# Fitting an antibody to a YCII-related domain

A surface made of helices and loops poses a mixed chemical problem. A binder must cover nonpolar side chains, accommodate charged ones, and replace the hydrogen bonds that exposed backbone would otherwise make with water. Here the target was a YCII-related domain-containing protein from Pseudomonadota, and the binder was an antibody Fv. All structures and effects on binding were computed, and none was measured.

Target: MSEVRARVRPSHRIWLREHPGHAINVVHGGPLLDTQGAMDGTLLVVQAAHIDDVHAFVAHDPYVQAGLFAELSVRTWEWTLGRGTS

Starting antibody: VH: QVQLQESGPGLVKPSETLSLTCTVSGSSGSYYFWHWVRQPPGKGLEGLGVITGFGLTYYNSALMSRVTISKDNSKSQVSLKMSSLTAADTAVYYCARRSSGSFTVVWGQGTTVTVSS VL: DIQMTQSPSSLSASLGDRVTISCSASQGILGFLNWYQQKPDGTVKLLIYYTDNLESGVPSRFSGSGSGTDYTLTISSLQPEDIATYYCQQNFNLPWTFGGGTKLEIK

This is the structural model for those sequences.
């Protein structure tokens, strides 16, 4: 799995920045870490008018297509603290 | 452990609507891609479409006017409807499932559908 | 939809031969290409995922290669149990699509 992840990572990083055909904007992103400090997943904060636009964006993530995420979740979230840097 | 089973009518008349159900046993919980795939006699595999874990559908563009895929999580079922059947729609129909955490695809046993007047 | 063109459509070879099957996509698929084997009884099984990774239990005589739009399945030394139809399938974009298949027979 780690060698597949390494091979897919460039495509995933491009997808986070350049997502033509998807009506979303990635505001923040980074790895989730386990108690040993190793990467254990990913967390994204995205802006979108409709949650289905986020669902379509997620379904085309190269990491999702490569079978690298055991679980996925999407939730609406209201940004109230730290606002102003968008 | 995880088993997929297609069910539906084996014989359908032209112009009618095909309705198939795929039932999952033995597993639940993760984000899945659910596919319907068919194979006409003597021909290759043809994907019909997919429903994603969050409920979006993507259909084979040649068939999209006739195909609807839906899922019912409470019944552990994924369904295929295909309208305006012709003899060319005679095939074995499979459901297949892939999780977001694996390349492994689980296939159903397939169900034969004959479209005949 | 991404079109997958597979060649040849059928192939006869002798036991022990090196067999090569080609698959071409209508656009780049970044290595998101799988190979399936369908036995004469209709059973379908994944052989290779993400261009060149062997699925568990698949003999090492099977290998995959390619990039961009062009991909290849190779059987280094054909065995009797390899009589099957082989399909490539892209999983780069939804819906996932298959090549037309290559029927492999023994001379």
């Amino acid at each position: 799995m780690s060698e597949v992840r390494a091979r897919v990572r460039p495509s995933h990083r491009i997808w986070l920045r350049e997502h033509p055909g998807h009506a979303i904007n990635v505001v923040h992103g980074g790895p989730l870490l386990d108690t040993q400090g190793a990467m254990d997943g990913t967390l994204l904060v995205v802006q979108a008018a409709h949650i289905d636009d986020v669902h379509a964006f997620v379904a085309h993530d190269p990491y999702v297509q490569a079978g690298l995420f055991a679980e996925l979740s999407v939730r609406t979230w209201e940004w109230t603290l730290g606002r102003g840097t968008s | 452990q995880v088993q997929l089973q297609e069910s539906g009518p084996g014989l359908v008349k032209p112009s009618e609507t095909l309705s198939l159900t795929c039932t999952v046993s033995g597993s639940s919980g993760s984000y899945y891609f659910w596919h319907w795939v068919r194979q006409p006699p003597g021909k290759g595999l043809e994907g019909l479409g997919v429903i994603t874990g969050f409920g979006l559908t993507y259909y084979n563009s040649a068939l999209m006017s006739r195909v609807t895929i839906s899922k019912d999580n409470s019944k552990s079922q994924v369904s295929l409807k295909m309208s305006s059947l012709t003899a060319a729609d005679t095939a074995v129909y499979y459901c297949a499932r892939r999780s977001s955490g694996s390349f492994t695809v689980v296939w159903g046993q397939g169900t034969t559908v004959t479209v005949s007047s | 939809d991404i079109q997958m063109t597979q060649s040849p459509s059928s192939l006869s070879a002798s036991l022990g031969d090196r067999v090569t099957i080609s698959c071409s996509a209508s656009q780049g698929i970044l290595g998101f290409l799988n190979w399936y084997q369908q036995k004469p009884d209709g059973t379908v099984k994944l052989l290779i995922y993400y261009t060149d990774n062997l699925e568990s239990g698949v003999p090492s005589r099977f290998s995959g290669s390619g990039s961009g739009t062009d991909y290849t399945l190779t059987i280094s030394s054909l065995q009797p149990e390899d009589i099957a139809t082989y399909y490539c399938q892209q999983n780069f974009n939804l819906p996932w699509t298959f090549g037309g298949g290559t029927k492999l027979e023994i001379k």

Binder residues are labelled HC (heavy chain) or LC (light chain), and unlabelled residues belong to the target. Numbering runs sequentially along each chain.

In the starting model, CDR-H1 and CDR-H2 met parts of the stretch from Asp52 to Val74, while CDR-H3 hydrogen-bonded to the loop at Gly67, Leu68 and Phe69. The light chain reached from the Val4–Val8 helix to His60, Gln65 and Ala66.

## 1. HC F54L, R98Y, F103W and LC F32W

Predicted affinity decreased sharply. Originally, HC Phe54 lay against His55 and the Leu72–Val74 segment, and HC Arg98 hydrogen-bonded to the backbone of Val64 and Gln65. HC Phe103 touched Ala66, and LC Phe32 covered Val8, Pro62, Gln65 and Ala66. The variant could not be placed reliably on the target, so its new contacts were unknown, and no single replacement could be blamed.

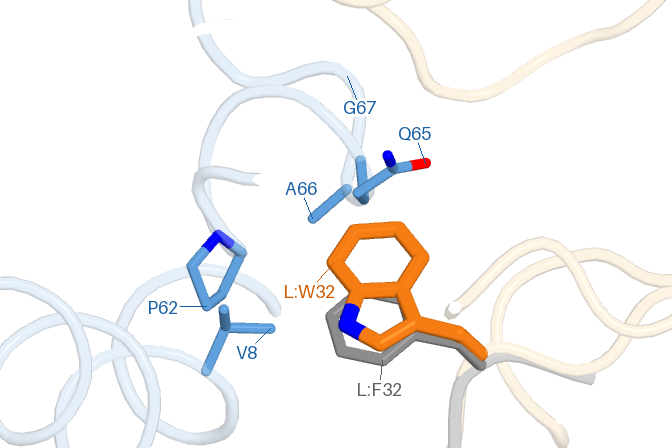
LC F32W, laid onto the earlier design's pose near Val8, Pro62, Gln65 and Ala66, with the old side chain gray, the new one orange and the target blue. These views use one predicted model apiece and draw its polar contacts as dashes; the text goes by what most predictions agree on, which may be fewer bonds.

## 2. LC F32V

This replacement alone gave a large predicted loss. The ring of LC Phe32 in CDR-L1 had bridged Val8 and the helical patch of Pro62, Gln65 and Ala66. No dependable complex emerged with valine, which is also nonpolar but was probably too short to span that distance.

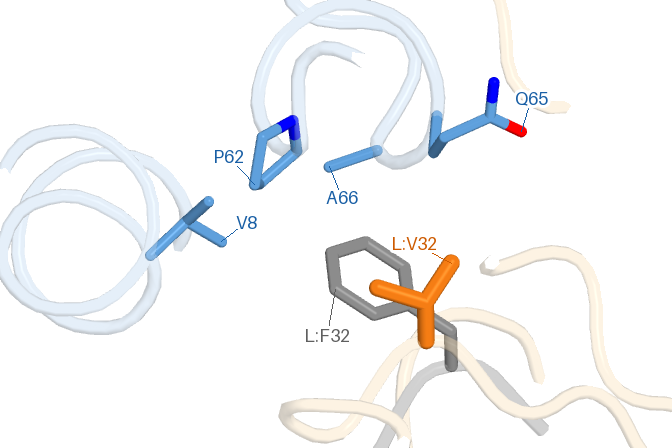
LC F32V beside Val8, Pro62, Gln65 and Ala66.

## 3. HC Y58R and LC Y50R, N91Y, F92Q

The variant ranked far worse. HC Tyr58 had rested against His60, and LC Tyr50 against Val4, Arg7 and Val8. LC Asn91 had hydrogen-bonded to the Gln65 backbone, while LC Phe92 only grazed that residue. An arginine facing Arg7 might have caused repulsion, but the binding mode was uncertain and the replacements could not be separated.

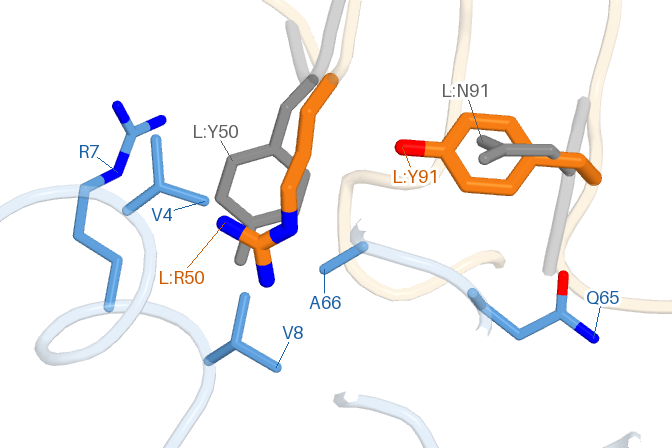
LC Y50R and N91Y, superimposed on the earlier pose near Val4, Arg7, Val8 and Gln65.

## 4. HC F33W

Tryptophan here was predicted to be strongly deleterious. HC Phe33 in CDR-H1 had made a nonpolar contact with Val64, and the variant had no trustworthy placement. The larger indole may not have fitted the space occupied by the phenyl ring.

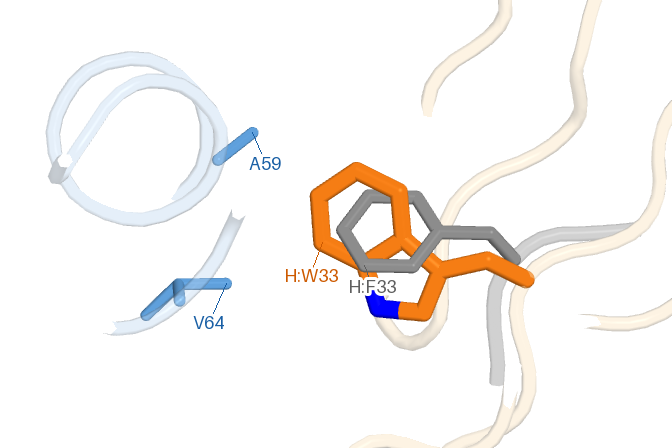
HC F33W near Ala59 and Val64.

## 5. HC S102P

Predicted affinity increased, and this became the best design so far. HC Ser102 in CDR-H3 had formed a backbone hydrogen bond with Gly67, whereas proline, which has no backbone NH, only brushed it.

The neighbours adjusted too. HC Phe103 shifted from Ala66 to Gly67, and the LC Phe92 backbone gained a hydrogen bond to Gln65. HC Ser100 lost its backbone bond with Leu68 and its contact with Leu72. These exchanges did not clearly explain the gain, although proline may have stiffened the loop in a useful shape.

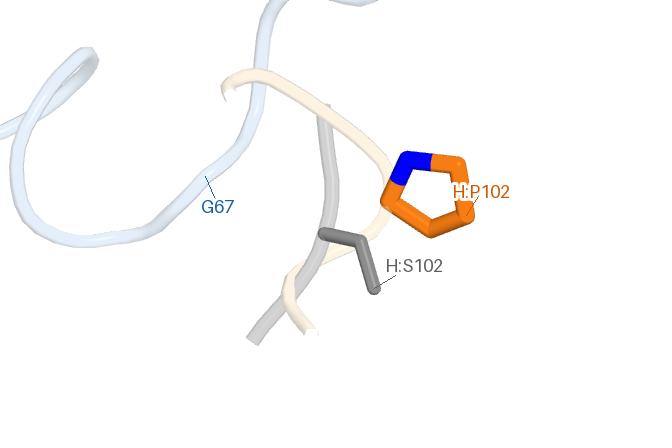
HC S102P next to Gly67.

## 6. HC L56F, R98S, F103L and LC D52Y

This combination came out far behind in the prediction. HC Leu56 had nestled against Asp52, His55 and Ala56, and HC Phe103 against Gly67. The replacements also removed the side chains behind two polar links: the HC Arg98 bonds to the Val64 and Gln65 backbone, and the LC Asp52 salt bridge with Arg7. With no credible complex to inspect, the cause remained unresolved.

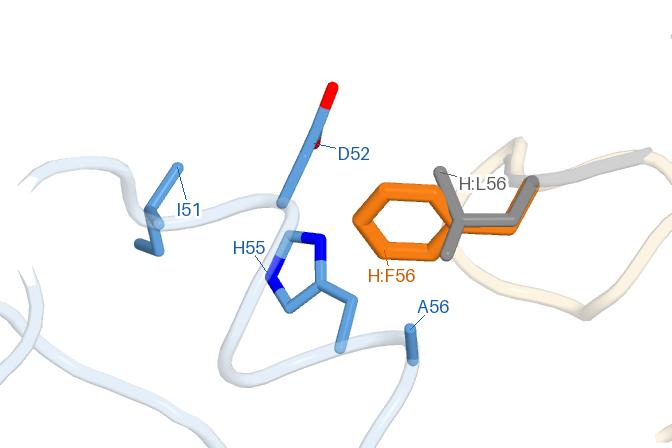
HC L56F, overlaid on the earlier pose beside Asp52, His55 and Ala56.

## 7. LC N91V

The variant ranked worse than the best design so far. The amide of LC Asn91 in CDR-L3 had hydrogen-bonded to the Gln65 backbone, while valine made only marginal contact. Valine both removed a polar group and added a branch close to the main chain, and this variant could not distinguish those effects.

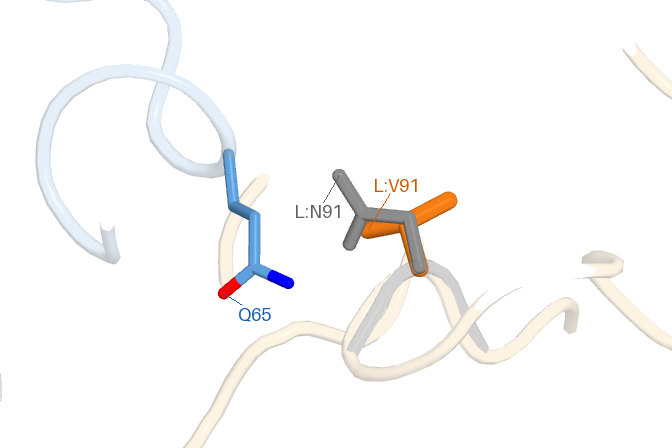
LC N91V facing Gln65.

## 8. HC F103Y and LC F32I, Y50V, F92A

Together these were predicted to be neutral and were not carried forward. HC Tyr103 added Ala66 to the existing Gly67 contact. LC Ile32 kept Gln65 and Ala66 but lost Val8 and Pro62, while LC Leu30 picked up Pro62 and Ser11. LC Val50 retained Val4, exchanged Val8 for Ala66, and hydrogen-bonded to Arg7 through its backbone. The hydrogen bonds from LC positions 91 and 92 to Gln65 disappeared.

New contacts may have offset the lost ones. In this combination, at least, LC positions 32 and 50 did not have to be aromatic.

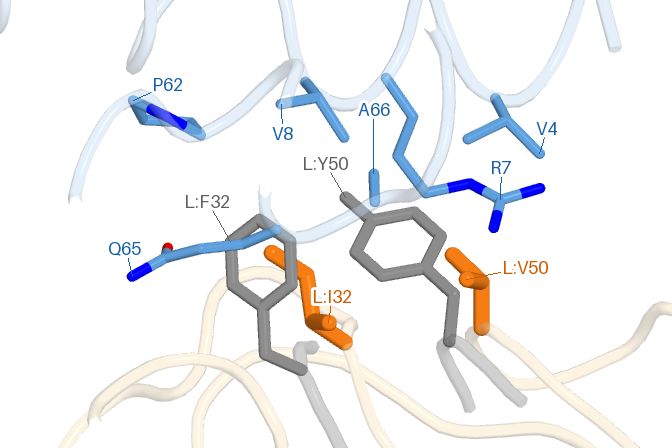
LC F32I and Y50V among Val4, Arg7, Val8, Pro62, Gln65 and Ala66.

## 9. LC Y50W

A large predicted loss followed. LC Tyr50 in CDR-L2 had lain along Val4, Arg7 and Val8. Tryptophan kept Val8 and reached Ala66, but gave up Val4 and Arg7. Coverage of that helix probably mattered more than ring size, since the much smaller valine in variant 8 had still engaged both residues.

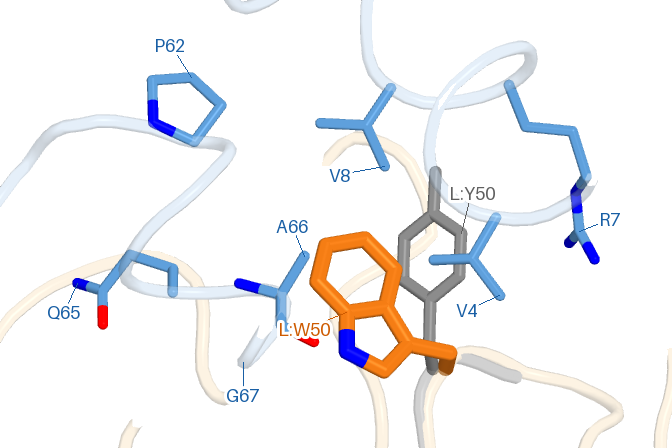
LC Y50W near Val4, Arg7, Val8 and Ala66.

## 10. LC Y50Q

Glutamine at the same position ranked far worse than tyrosine. It touched only Ala66, leaving Val4, Arg7 and Val8 behind. A flexible polar side chain was probably a poor cover for the valines and the aliphatic stem of the arginine. As with tryptophan, the predicted loss coincided with departure from Val4 and Arg7.

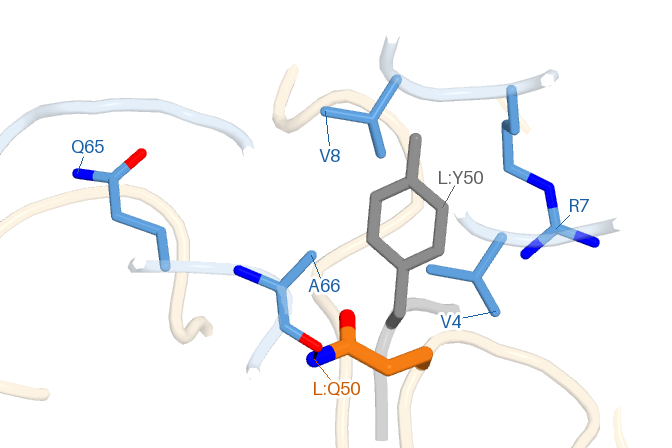
LC Y50Q with Val4, Arg7, Val8 and Ala66.

## 11. LC N91G

Predicted affinity was essentially unchanged, and asparagine stayed. Glycine lost the hydrogen bond to the Gln65 backbone and scarcely met that residue. The bond therefore seemed dispensable, suggesting that the penalty in variant 7 arose from valine's branched shape.

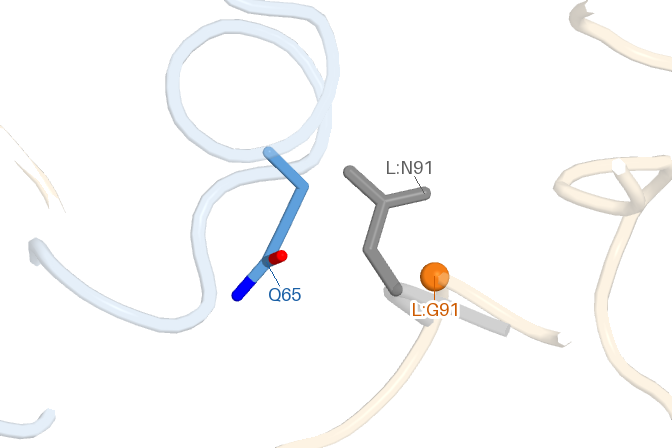
LC N91G beside Gln65.

## 12. HC Y31F, F54L, G101I and LC F92L

This set was predicted to be highly deleterious. HC Tyr31 had touched Leu72, and HC Phe54 had covered His55, Leu72, Ser73 and Val74. The backbones of HC Gly101 and LC Phe92 had hydrogen-bonded to Phe69 and Gln65, respectively. The variant's placement was too doubtful to reveal new contacts. HC F54L had also appeared in variant 1, which cast suspicion on it, but it was never tested alone.

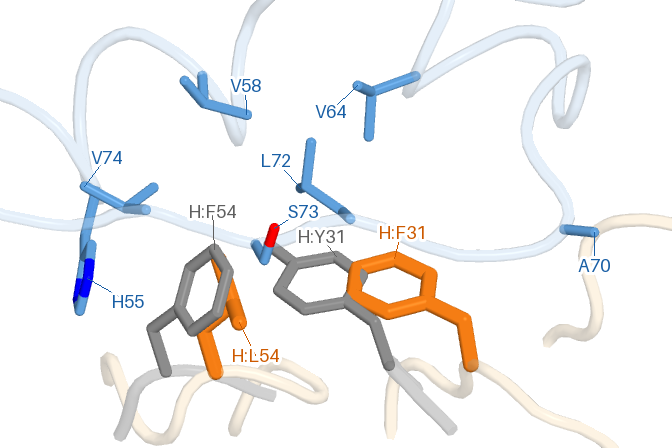
HC F54L and Y31F near His55, Val64, Leu72, Ser73 and Val74.

## 13. LC L94F

The replacement brought a predicted gain and joined HC S102P in the best design so far. By this stage, LC Leu94 in CDR-L3 only skimmed Ala59 and His60. Phenylalanine sat against both, although LC Asn93 lost its hydrogen bond to His60. The broader side chain probably covered the alanine methyl and histidine ring well enough to outweigh that loss.

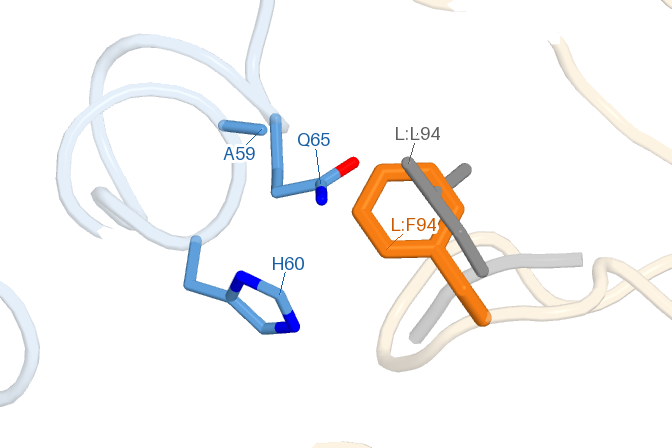
LC L94F at Ala59 and His60.

## 14. HC L56I, R98H, G101R and LC N91Y

The variant came out ahead in the prediction, and all four replacements were kept. HC Ile56 preserved the contacts with Asp52, His55 and Ala56. HC His98 made no persistent target contact and LC Tyr91 only grazed Gln65, so both positions gave up their hydrogen bonds to the target backbone.

HC Arg101 bonded backbone to backbone with Gly67, where glycine had bonded with Phe69, and lay along Leu68, Phe69 and Ala70. HC Ser100 lost its bonds to the Phe69 and Ala70 backbone. Meanwhile, HC Tyr31 gained Val64, and HC Phe33 and HC Thr52 gained Ala59. Wider surface coverage plausibly outweighed the lost hydrogen bonds, but the credit belonged to the whole set.

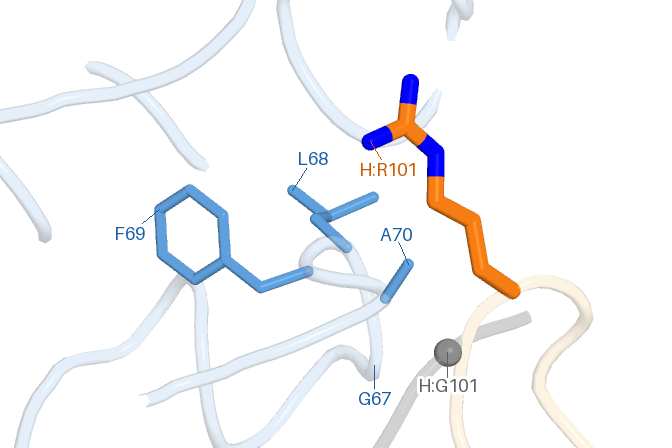
HC G101R along Gly67, Leu68, Phe69 and Ala70.

## 15. LC F94M

Methionine was predicted to be neutral, so phenylalanine remained. Both side chains lay against Ala59 and His60. Given leucine's looser contact, this suggested that reach and nonpolar fit mattered more here than aromaticity.

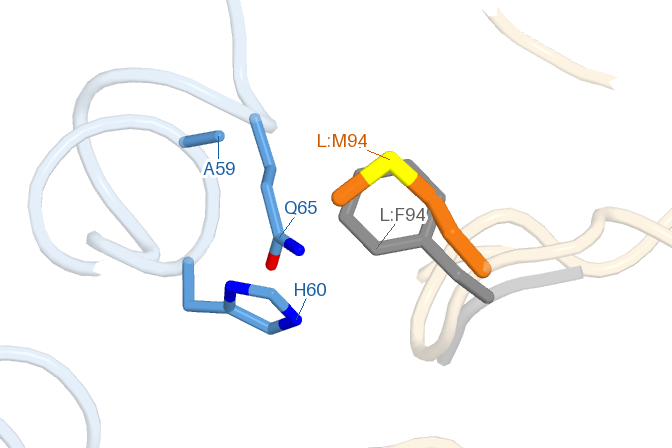
LC F94M against Ala59 and His60.

## What the predictions favored

Variant 14 was the best design overall, carrying HC L56I, R98H, G101R and S102P with LC N91Y and L94F. It ranked far better than the start, and its interface was modelled with confidence.

Final antibody: VH: QVQLQESGPGLVKPSETLSLTCTVSGSSGSYYFWHWVRQPPGKGLEGLGVITGFGITYYNSALMSRVTISKDNSKSQVSLKMSSLTAADTAVYYCARHSSRPFTVVWGQGTTVTVSS VL: DIQMTQSPSSLSASLGDRVTISCSASQGILGFLNWYQQKPDGTVKLLIYYTDNLESGVPSRFSGSGSGTDYTLTISSLQPEDIATYYCQQYFNFPWTFGGGTKLEIK

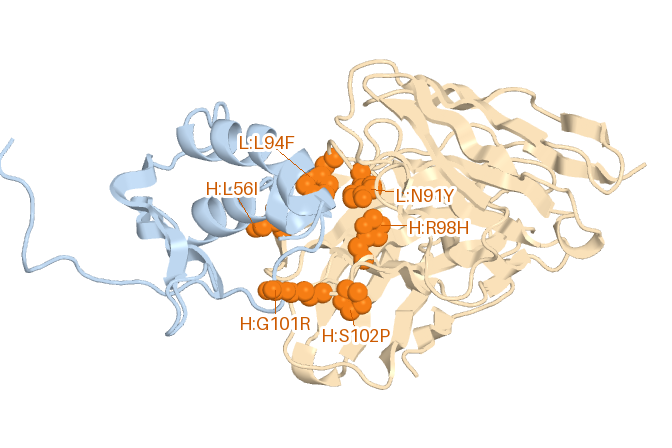
The final complex, with the target pale blue, the binder pale orange and side chains that differ from the start as orange spheres.

On the light chain, the predictions favored LC Phe32 bridging Val8 and the Pro62–Ala66 patch, LC Tyr50 covering Val4, Arg7 and Val8, and phenylalanine or methionine at LC 94 against Ala59 and His60. The salt bridge from LC Asp52 to Arg7 persisted, though its contribution was never isolated.

On the heavy chain, they favored HC Phe33 over Ala59 and Val64, and proline at HC 102. The best model also placed aromatic rings at HC 31, 54 and 58, a branched aliphatic side chain at HC 56, and the long HC Arg101 along the Gly67–Ala70 loop, although none of these was tested singly.

The single replacements to avoid, by prediction, were tryptophan at HC 33, tryptophan or glutamine at LC 50, and valine at LC 32 or 91. Overall, the predictions favored well-fitted cover of this target's nonpolar patches, even at the cost of some hydrogen bonds.